# Mutations in a minibinder designed against a lumazine-binding protein

The target was a lumazine-binding protein from *Sphingobacterium*, possibly a single domain of it, and the binder was a 94-residue miniprotein.

Target sequence: MILNTYLEAVTVGSIDLNKFLFADDFQYSNVNNNDRAGKKEYIKFLKANKGNKYDCRSSYEILSQDGKVCVAKATMAFDNFTRVDYITLNQGKDGWKVSKVETTYP

Starting binder sequence: LSDRPIEIIIRRRGDLYVVRMDGQEHTASLKDLQHYLIGELMFEGPAEEVKTLAKALAKEVDEKTEKEGEPDVYFPPERVKELLERAKREVARQ

The site on the target combined aromatic residues (Tyr28, Tyr42, Phe45, Tyr54, Phe78, Phe81, Tyr105) with asparagines and aspartates, many in loops. All structures and changes in binding described here were computed, and none was measured. Each candidate was made from and compared with the current lead, initially the starting binder.

## D32Y + F43L

In the binder's first helix, Asp32 lay against target Phe78 and Phe81 and hydrogen-bonded to the Asp79 backbone, while Phe43 covered target Asp35, Arg36 and Ala37. The pair caused a large predicted loss. No reliable complex was modelled, and neither mutation could be blamed alone.

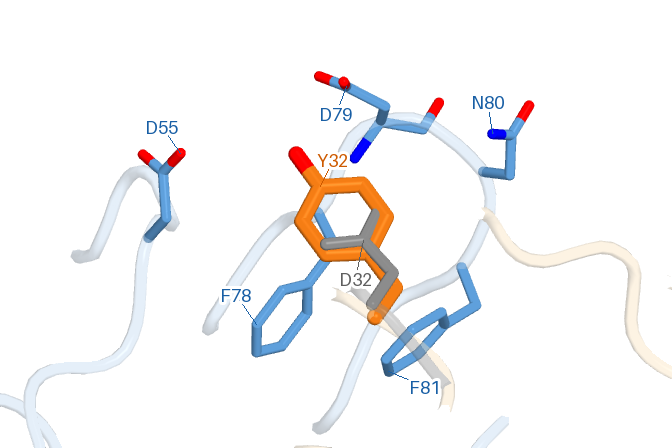
D32Y laid onto the earlier pose near target Phe78, Asp79 and Phe81, with the old side chain gray, the new one orange and target residues blue. Throughout, dashed lines are the polar contacts of just the one model drawn; the text follows the consensus of the predictions, so the two can differ.

## H35Q + F43M

Binder His35, in the first helix, rested on target Tyr54 and Phe78; Phe43 covered target residues 35–37. This candidate was expected to be a stronger binder and became the current lead. Gln35 kept both aromatic contacts and added a hydrogen bond to the target's Asp55 backbone, whereas Met43 retained only target Asp35. The new bond may have helped, but neither mutation was tested alone.

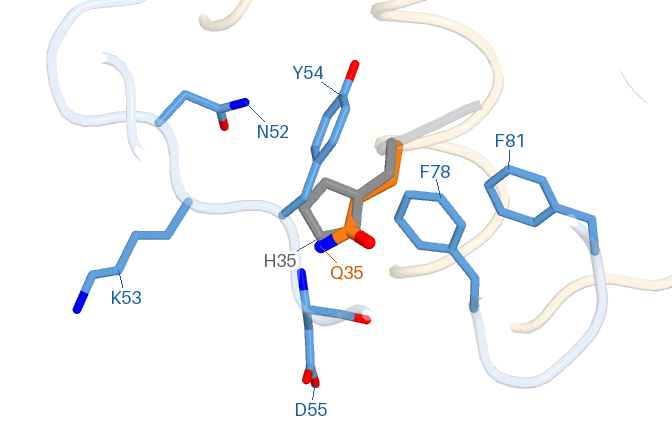
H35Q beside target Tyr54, Asp55 and Phe78.

## M42G

Binder Met42, in the first helix, nestled against target Tyr28, Tyr42 and Phe45. Glycine was predicted to be severely damaging. No dependable pose emerged, probably because the aromatic cluster lost its nonpolar partner; glycine can also destabilize helices.

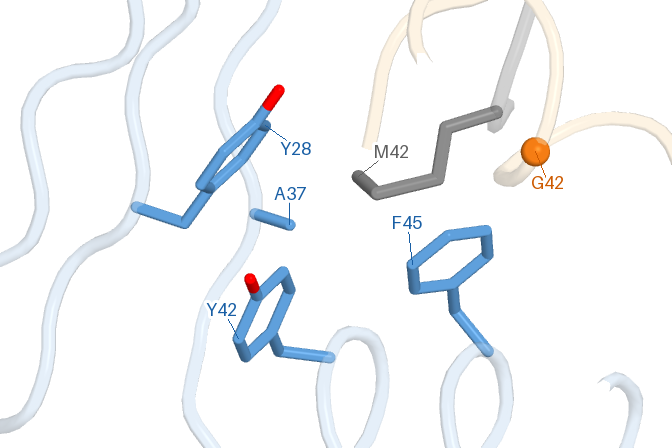
M42G beside target Tyr28, Tyr42 and Phe45.

## Y36F

Tyr36, in the binder's first helix, contacted target Phe81 and Tyr105. Removing its hydroxyl was predicted to be tolerated, without displacing the current lead. Phe36 kept both partners, suggesting that the ring mattered more than the hydroxyl.

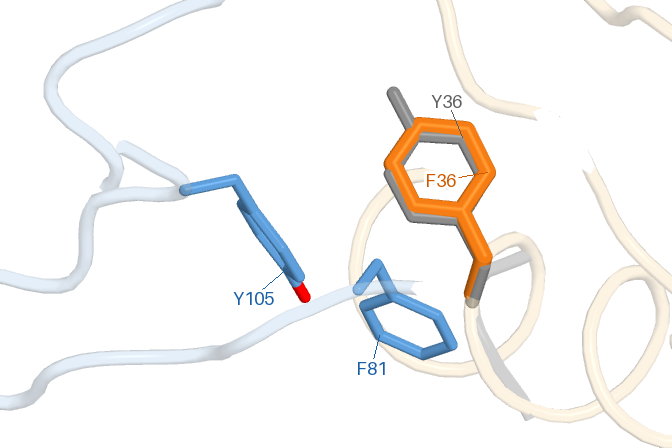
Y36F with target Phe81 and Tyr105.

## A47Q

Ala47, in the binder's second helix, touched target Asn49 and Asn52 and hydrogen-bonded to Asn49 through its backbone. Glutamine was predicted to diminish binding. The backbone bond survived, but packing against Asn49 and the bond from binder Lys51 to target Asn52 disappeared. The longer side chain may have disturbed a close fit.

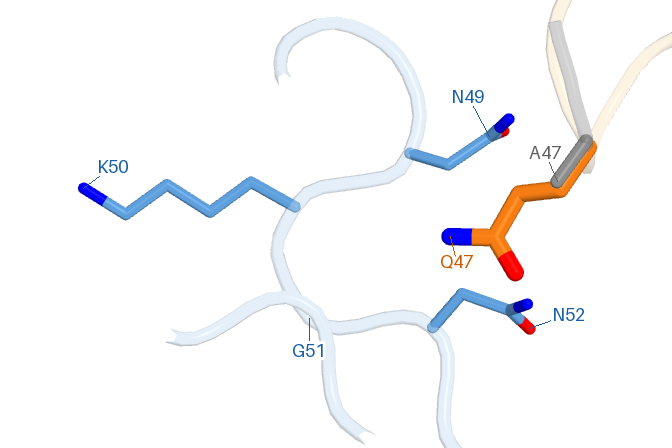
A47Q near target Asn49 and Asn52.

## M42V

Valine replaced binder Met42 against target Tyr28, Tyr42 and Phe45. The result was a predicted loss, and the binder could not be placed with confidence. Although nonpolar, valine is short and branched and probably lacked methionine's reach.

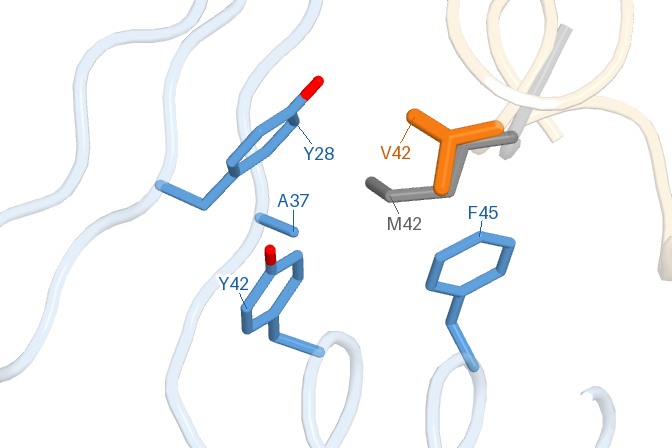
M42V facing target Tyr28, Tyr42 and Phe45.

## K51N

Lys51, in the binder's second helix, hydrogen-bonded to target Asn52. Predicted binding was essentially unchanged, and the current lead was retained. Asn51 only grazed Asn52, while binder Gln35 gained a bond to the target's Lys53 backbone. The lysine's bond appeared dispensable.

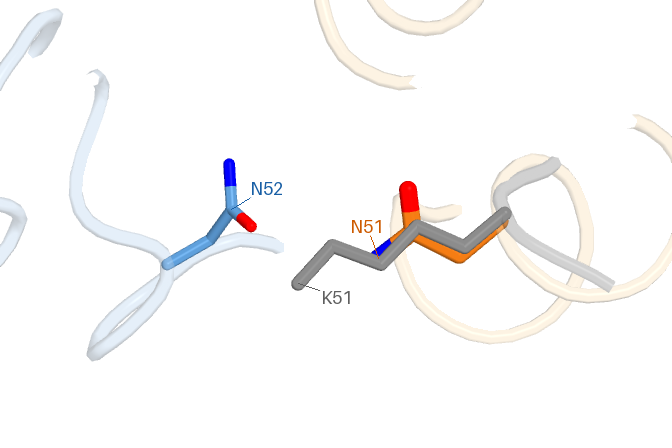
K51N next to target Asn52.

## D32S + Q35K

Binder Asp32 now hydrogen-bonded to target Asn80 and touched Phe81; binder Gln35 engaged target Tyr54, Phe78 and the Asp55 backbone. Together the mutations were predicted to be highly damaging. No credible pose resulted. Serine may have been too short, or lysine unsuited to the aromatic surface, but the effects could not be separated.

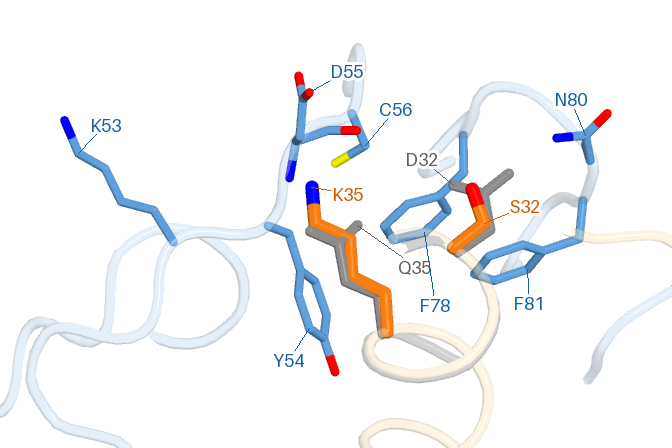
D32S + Q35K laid onto the earlier pose near target Tyr54, Phe78, Asn80 and Phe81.

## A47K

Lysine replaced binder Ala47, which sat against target Asn49 and Asn52. A much weaker binder was expected. The complex was not reliably modelled; as with glutamine, limited room for a long side chain was a plausible cause.

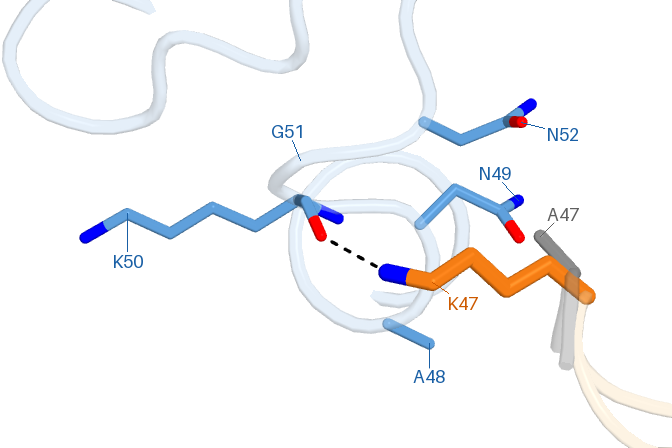
A47K alongside target Asn49 and Asn52.

## M42Q

Binder Met42, the partner of target Tyr28, Tyr42 and Phe45, was changed to glutamine. This was predicted to be damaging, and the pose became uncertain. Glutamine is similar in length but polar. Together with glycine and valine, it suggested that the cluster required both reach and hydrophobicity.

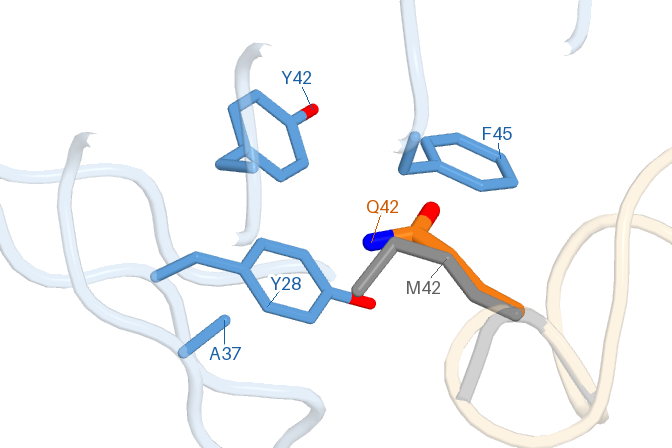
M42Q near target Tyr28, Tyr42 and Phe45.

## E40Q

Glu40, in the binder's first helix, hydrogen-bonded to target Asn30 and Asn33 and lay against Tyr105. The mutation was predicted to boost binding and was carried forward. Gln40 kept these contacts, and binder His26 gained bonds to the backbone of target Tyr105 and Pro106, although binder Asp32 and Gln35 lost hydrogen bonds. A neutral amide probably cost less to withdraw from water than a carboxylate.

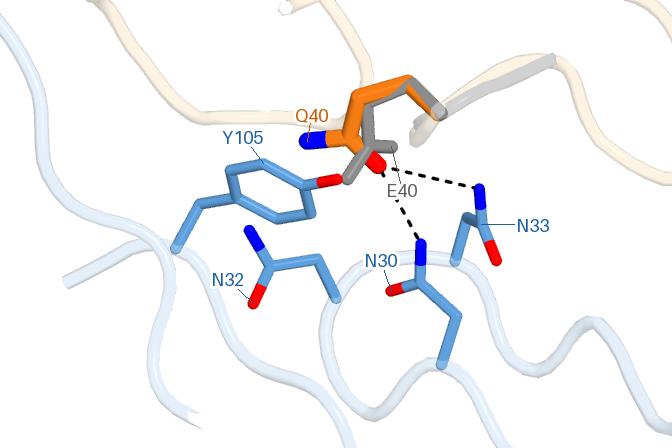
E40Q among target Asn30, Asn33 and Tyr105.

## M43N

Met43, in the binder's first helix, rested on target Asp35. Asparagine gave a predicted loss. It made only glancing contact with target Asp35 and Arg36, suggesting that a short polar side chain covered this strand poorly.

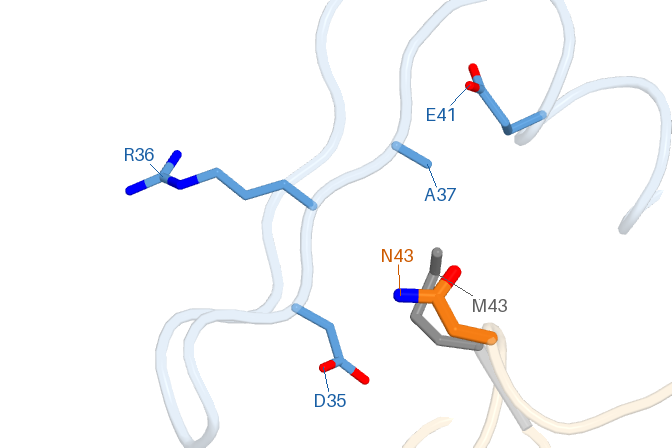
M43N by target Asp35, Arg36 and Ala37.

## M21Y

Met21, in the binder's second strand, had no consistent target contact. Tyrosine was predicted to be advantageous, and this candidate became the current lead. Tyr21 packed against and hydrogen-bonded to target Asn33, and neighboring binder Asp22 gained a bond to that residue's backbone. The added grip on this loop likely outweighed the contacts binder His26 lost with target Tyr105.

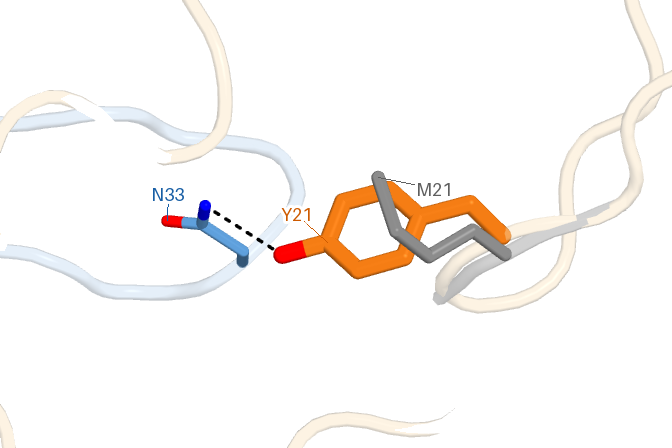
M21Y with target Asn33.

## D32E

Binder Asp32 hydrogen-bonded to target Asn80 and touched Phe81, close to the like-charged Asp79. Glutamate produced a predicted gain and joined the current lead. Glu32 packed against target Phe78, Asn80 and Phe81, kept the Asn80 bonds and reached the Asp79 backbone. The extra methylene apparently improved the fit to this loop despite the nearby negative charge. Elsewhere, binder His26 regained target Tyr105, while binder Gln40 lost a bond to target Asn33.

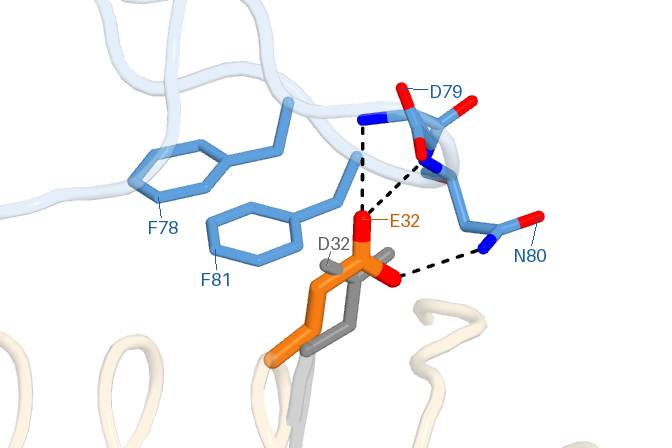
D32E against target Phe78, Asp79, Asn80 and Phe81.

## E32R

Arginine replaced binder Glu32, which engaged target residues 78–81. Binding was predicted to diminish sharply. Arg32 formed salt bridges with target Asp55 and Asp79 but lost the hydrogen bonds to Asp79 and Asn80, and binder His26 lost its bonds to the target's C-terminal backbone. Backbone NH groups pair with acceptors, which arginine's side chain cannot supply; such bonding may have mattered more than complementary charge.

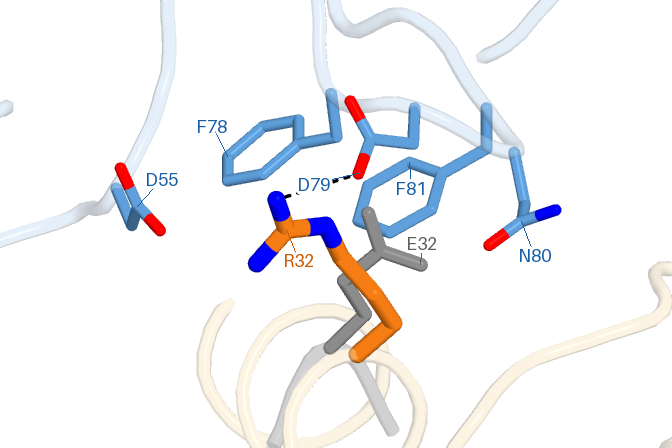
E32R near target Asp55, Asp79, Asn80 and Phe81.

## Q24R

Gln24, in the binder's third strand, hydrogen-bonded to target Asn32 and the Tyr105 backbone. Arginine was predicted to be neutral and was not retained. It only packed against Asn32, implying that the lost bonds contributed little on balance.

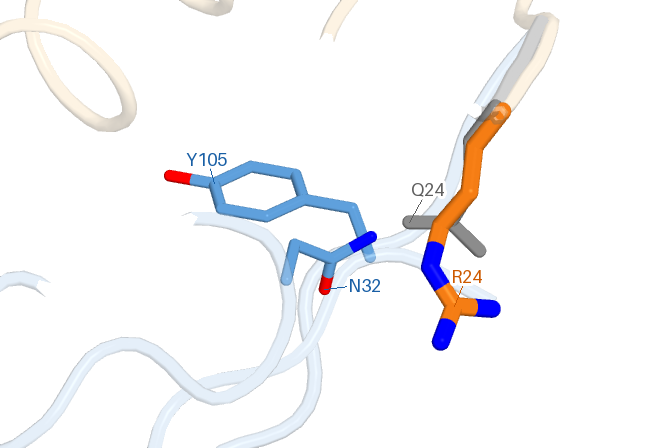
Q24R with target Asn32 and Tyr105.

## Q35R + E48R

Binder Gln35 lay on target Tyr54 and Phe78 and bonded to the Lys53 and Asp55 backbones; Glu48, in the binder's second helix, brushed target Asn52. The candidate was expected to be a weaker binder. Arg35 kept the aromatic contacts and the Lys53 bond and reached Asn52, but lost the Asp55 bond. Arg48 made no lasting contact. The missing bond was a possible cause, though neither mutation was isolated.

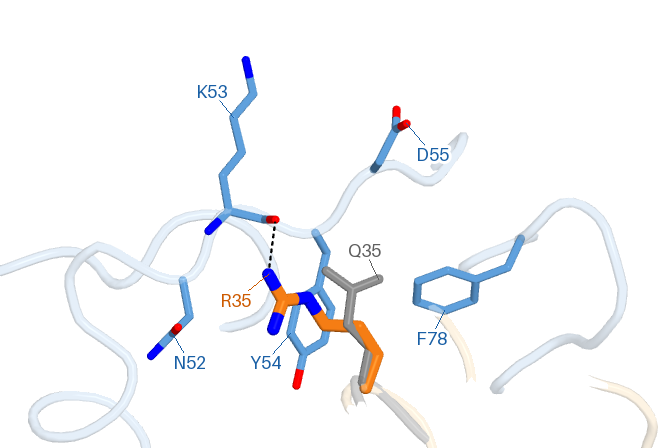
Q35R beside target Lys53, Tyr54, Asp55 and Phe78.

## A28K + E32L

Ala28, in the binder's third strand, lightly touched target Asn80, and binder Glu32 bonded to the same loop. A large loss was predicted, with no trustworthy pose. Leucine could not reproduce glutamate's hydrogen bonds and lysine added bulk, so either could have contributed.

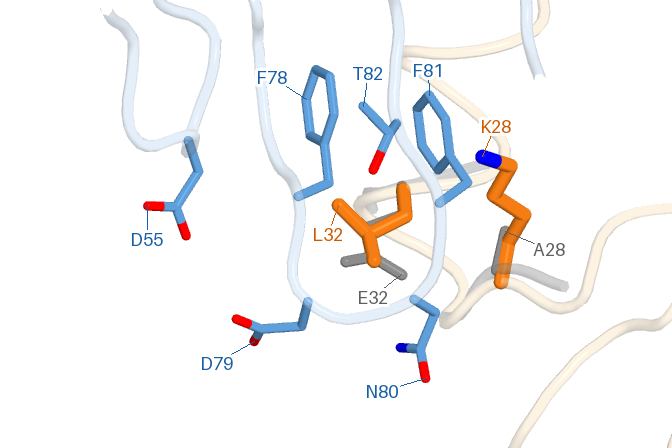
A28K + E32L laid onto the earlier pose near target Phe78, Asn80 and Phe81.

## A28Q

Binder Ala28, at the edge of target Asn80, was changed to glutamine alone. This was predicted to be strongly damaging. Gln28 scarcely reached target Phe81, while binder Leu16 lost target Asn80 and binder His26 lost target Tyr105. New contacts elsewhere suggested that the added bulk had shifted the binder.

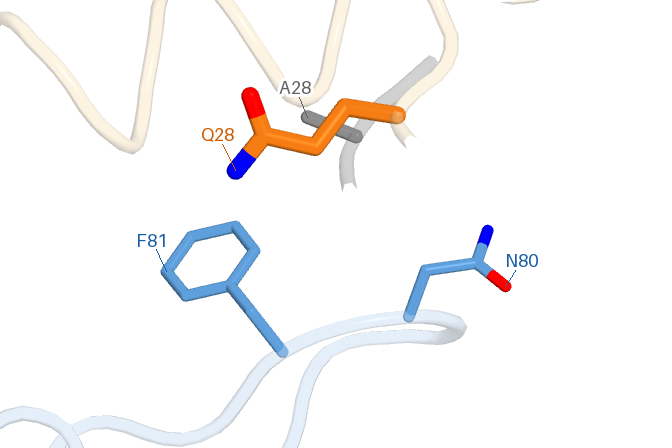
A28Q near target Asn80 and Phe81.

## Final design

The best design combined M21Y + D32E + H35Q + E40Q + F43M. It showed a large predicted gain over the starting binder, with a confidently modelled interface.

Final binder sequence: LSDRPIEIIIRRRGDLYVVRYDGQEHTASLKELQQYLIGQLMMEGPAEEVKTLAKALAKEVDEKTEKEGEPDVYFPPERVKELLERAKREVARQ

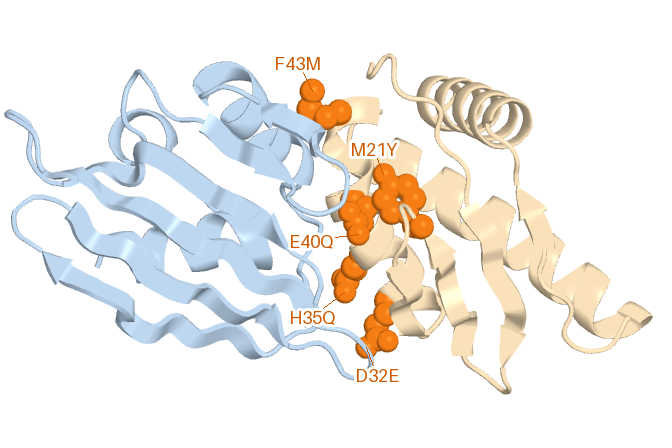
The final complex, with the target pale blue, the binder pale orange and side chains that differ from the start as orange spheres.

## What the predictions favored

The binder's first helix carried much of the interface. The predictions favored a long nonpolar side chain at binder position 42 against target Tyr28, Tyr42 and Phe45, and an aromatic ring at 36 against target Phe81 and Tyr105. Glutamate was preferred at binder position 32 for the target's Asp79–Asn80 loop, and neutral glutamine at 40 beside target Asn30. Binder Tyr21 added a hold on target Asn33. Gln35 and Met43 were favored as a pair, with the former bonding to the target backbone around Tyr54.

The predictions argued against short or polar side chains at binder position 42, asparagine at 43, and long replacements for the alanines at 28 and 47. They also disfavored arginine at 32, despite its salt bridges to the target's aspartates. Binder positions 24 and 51 each tolerated the substitution tried.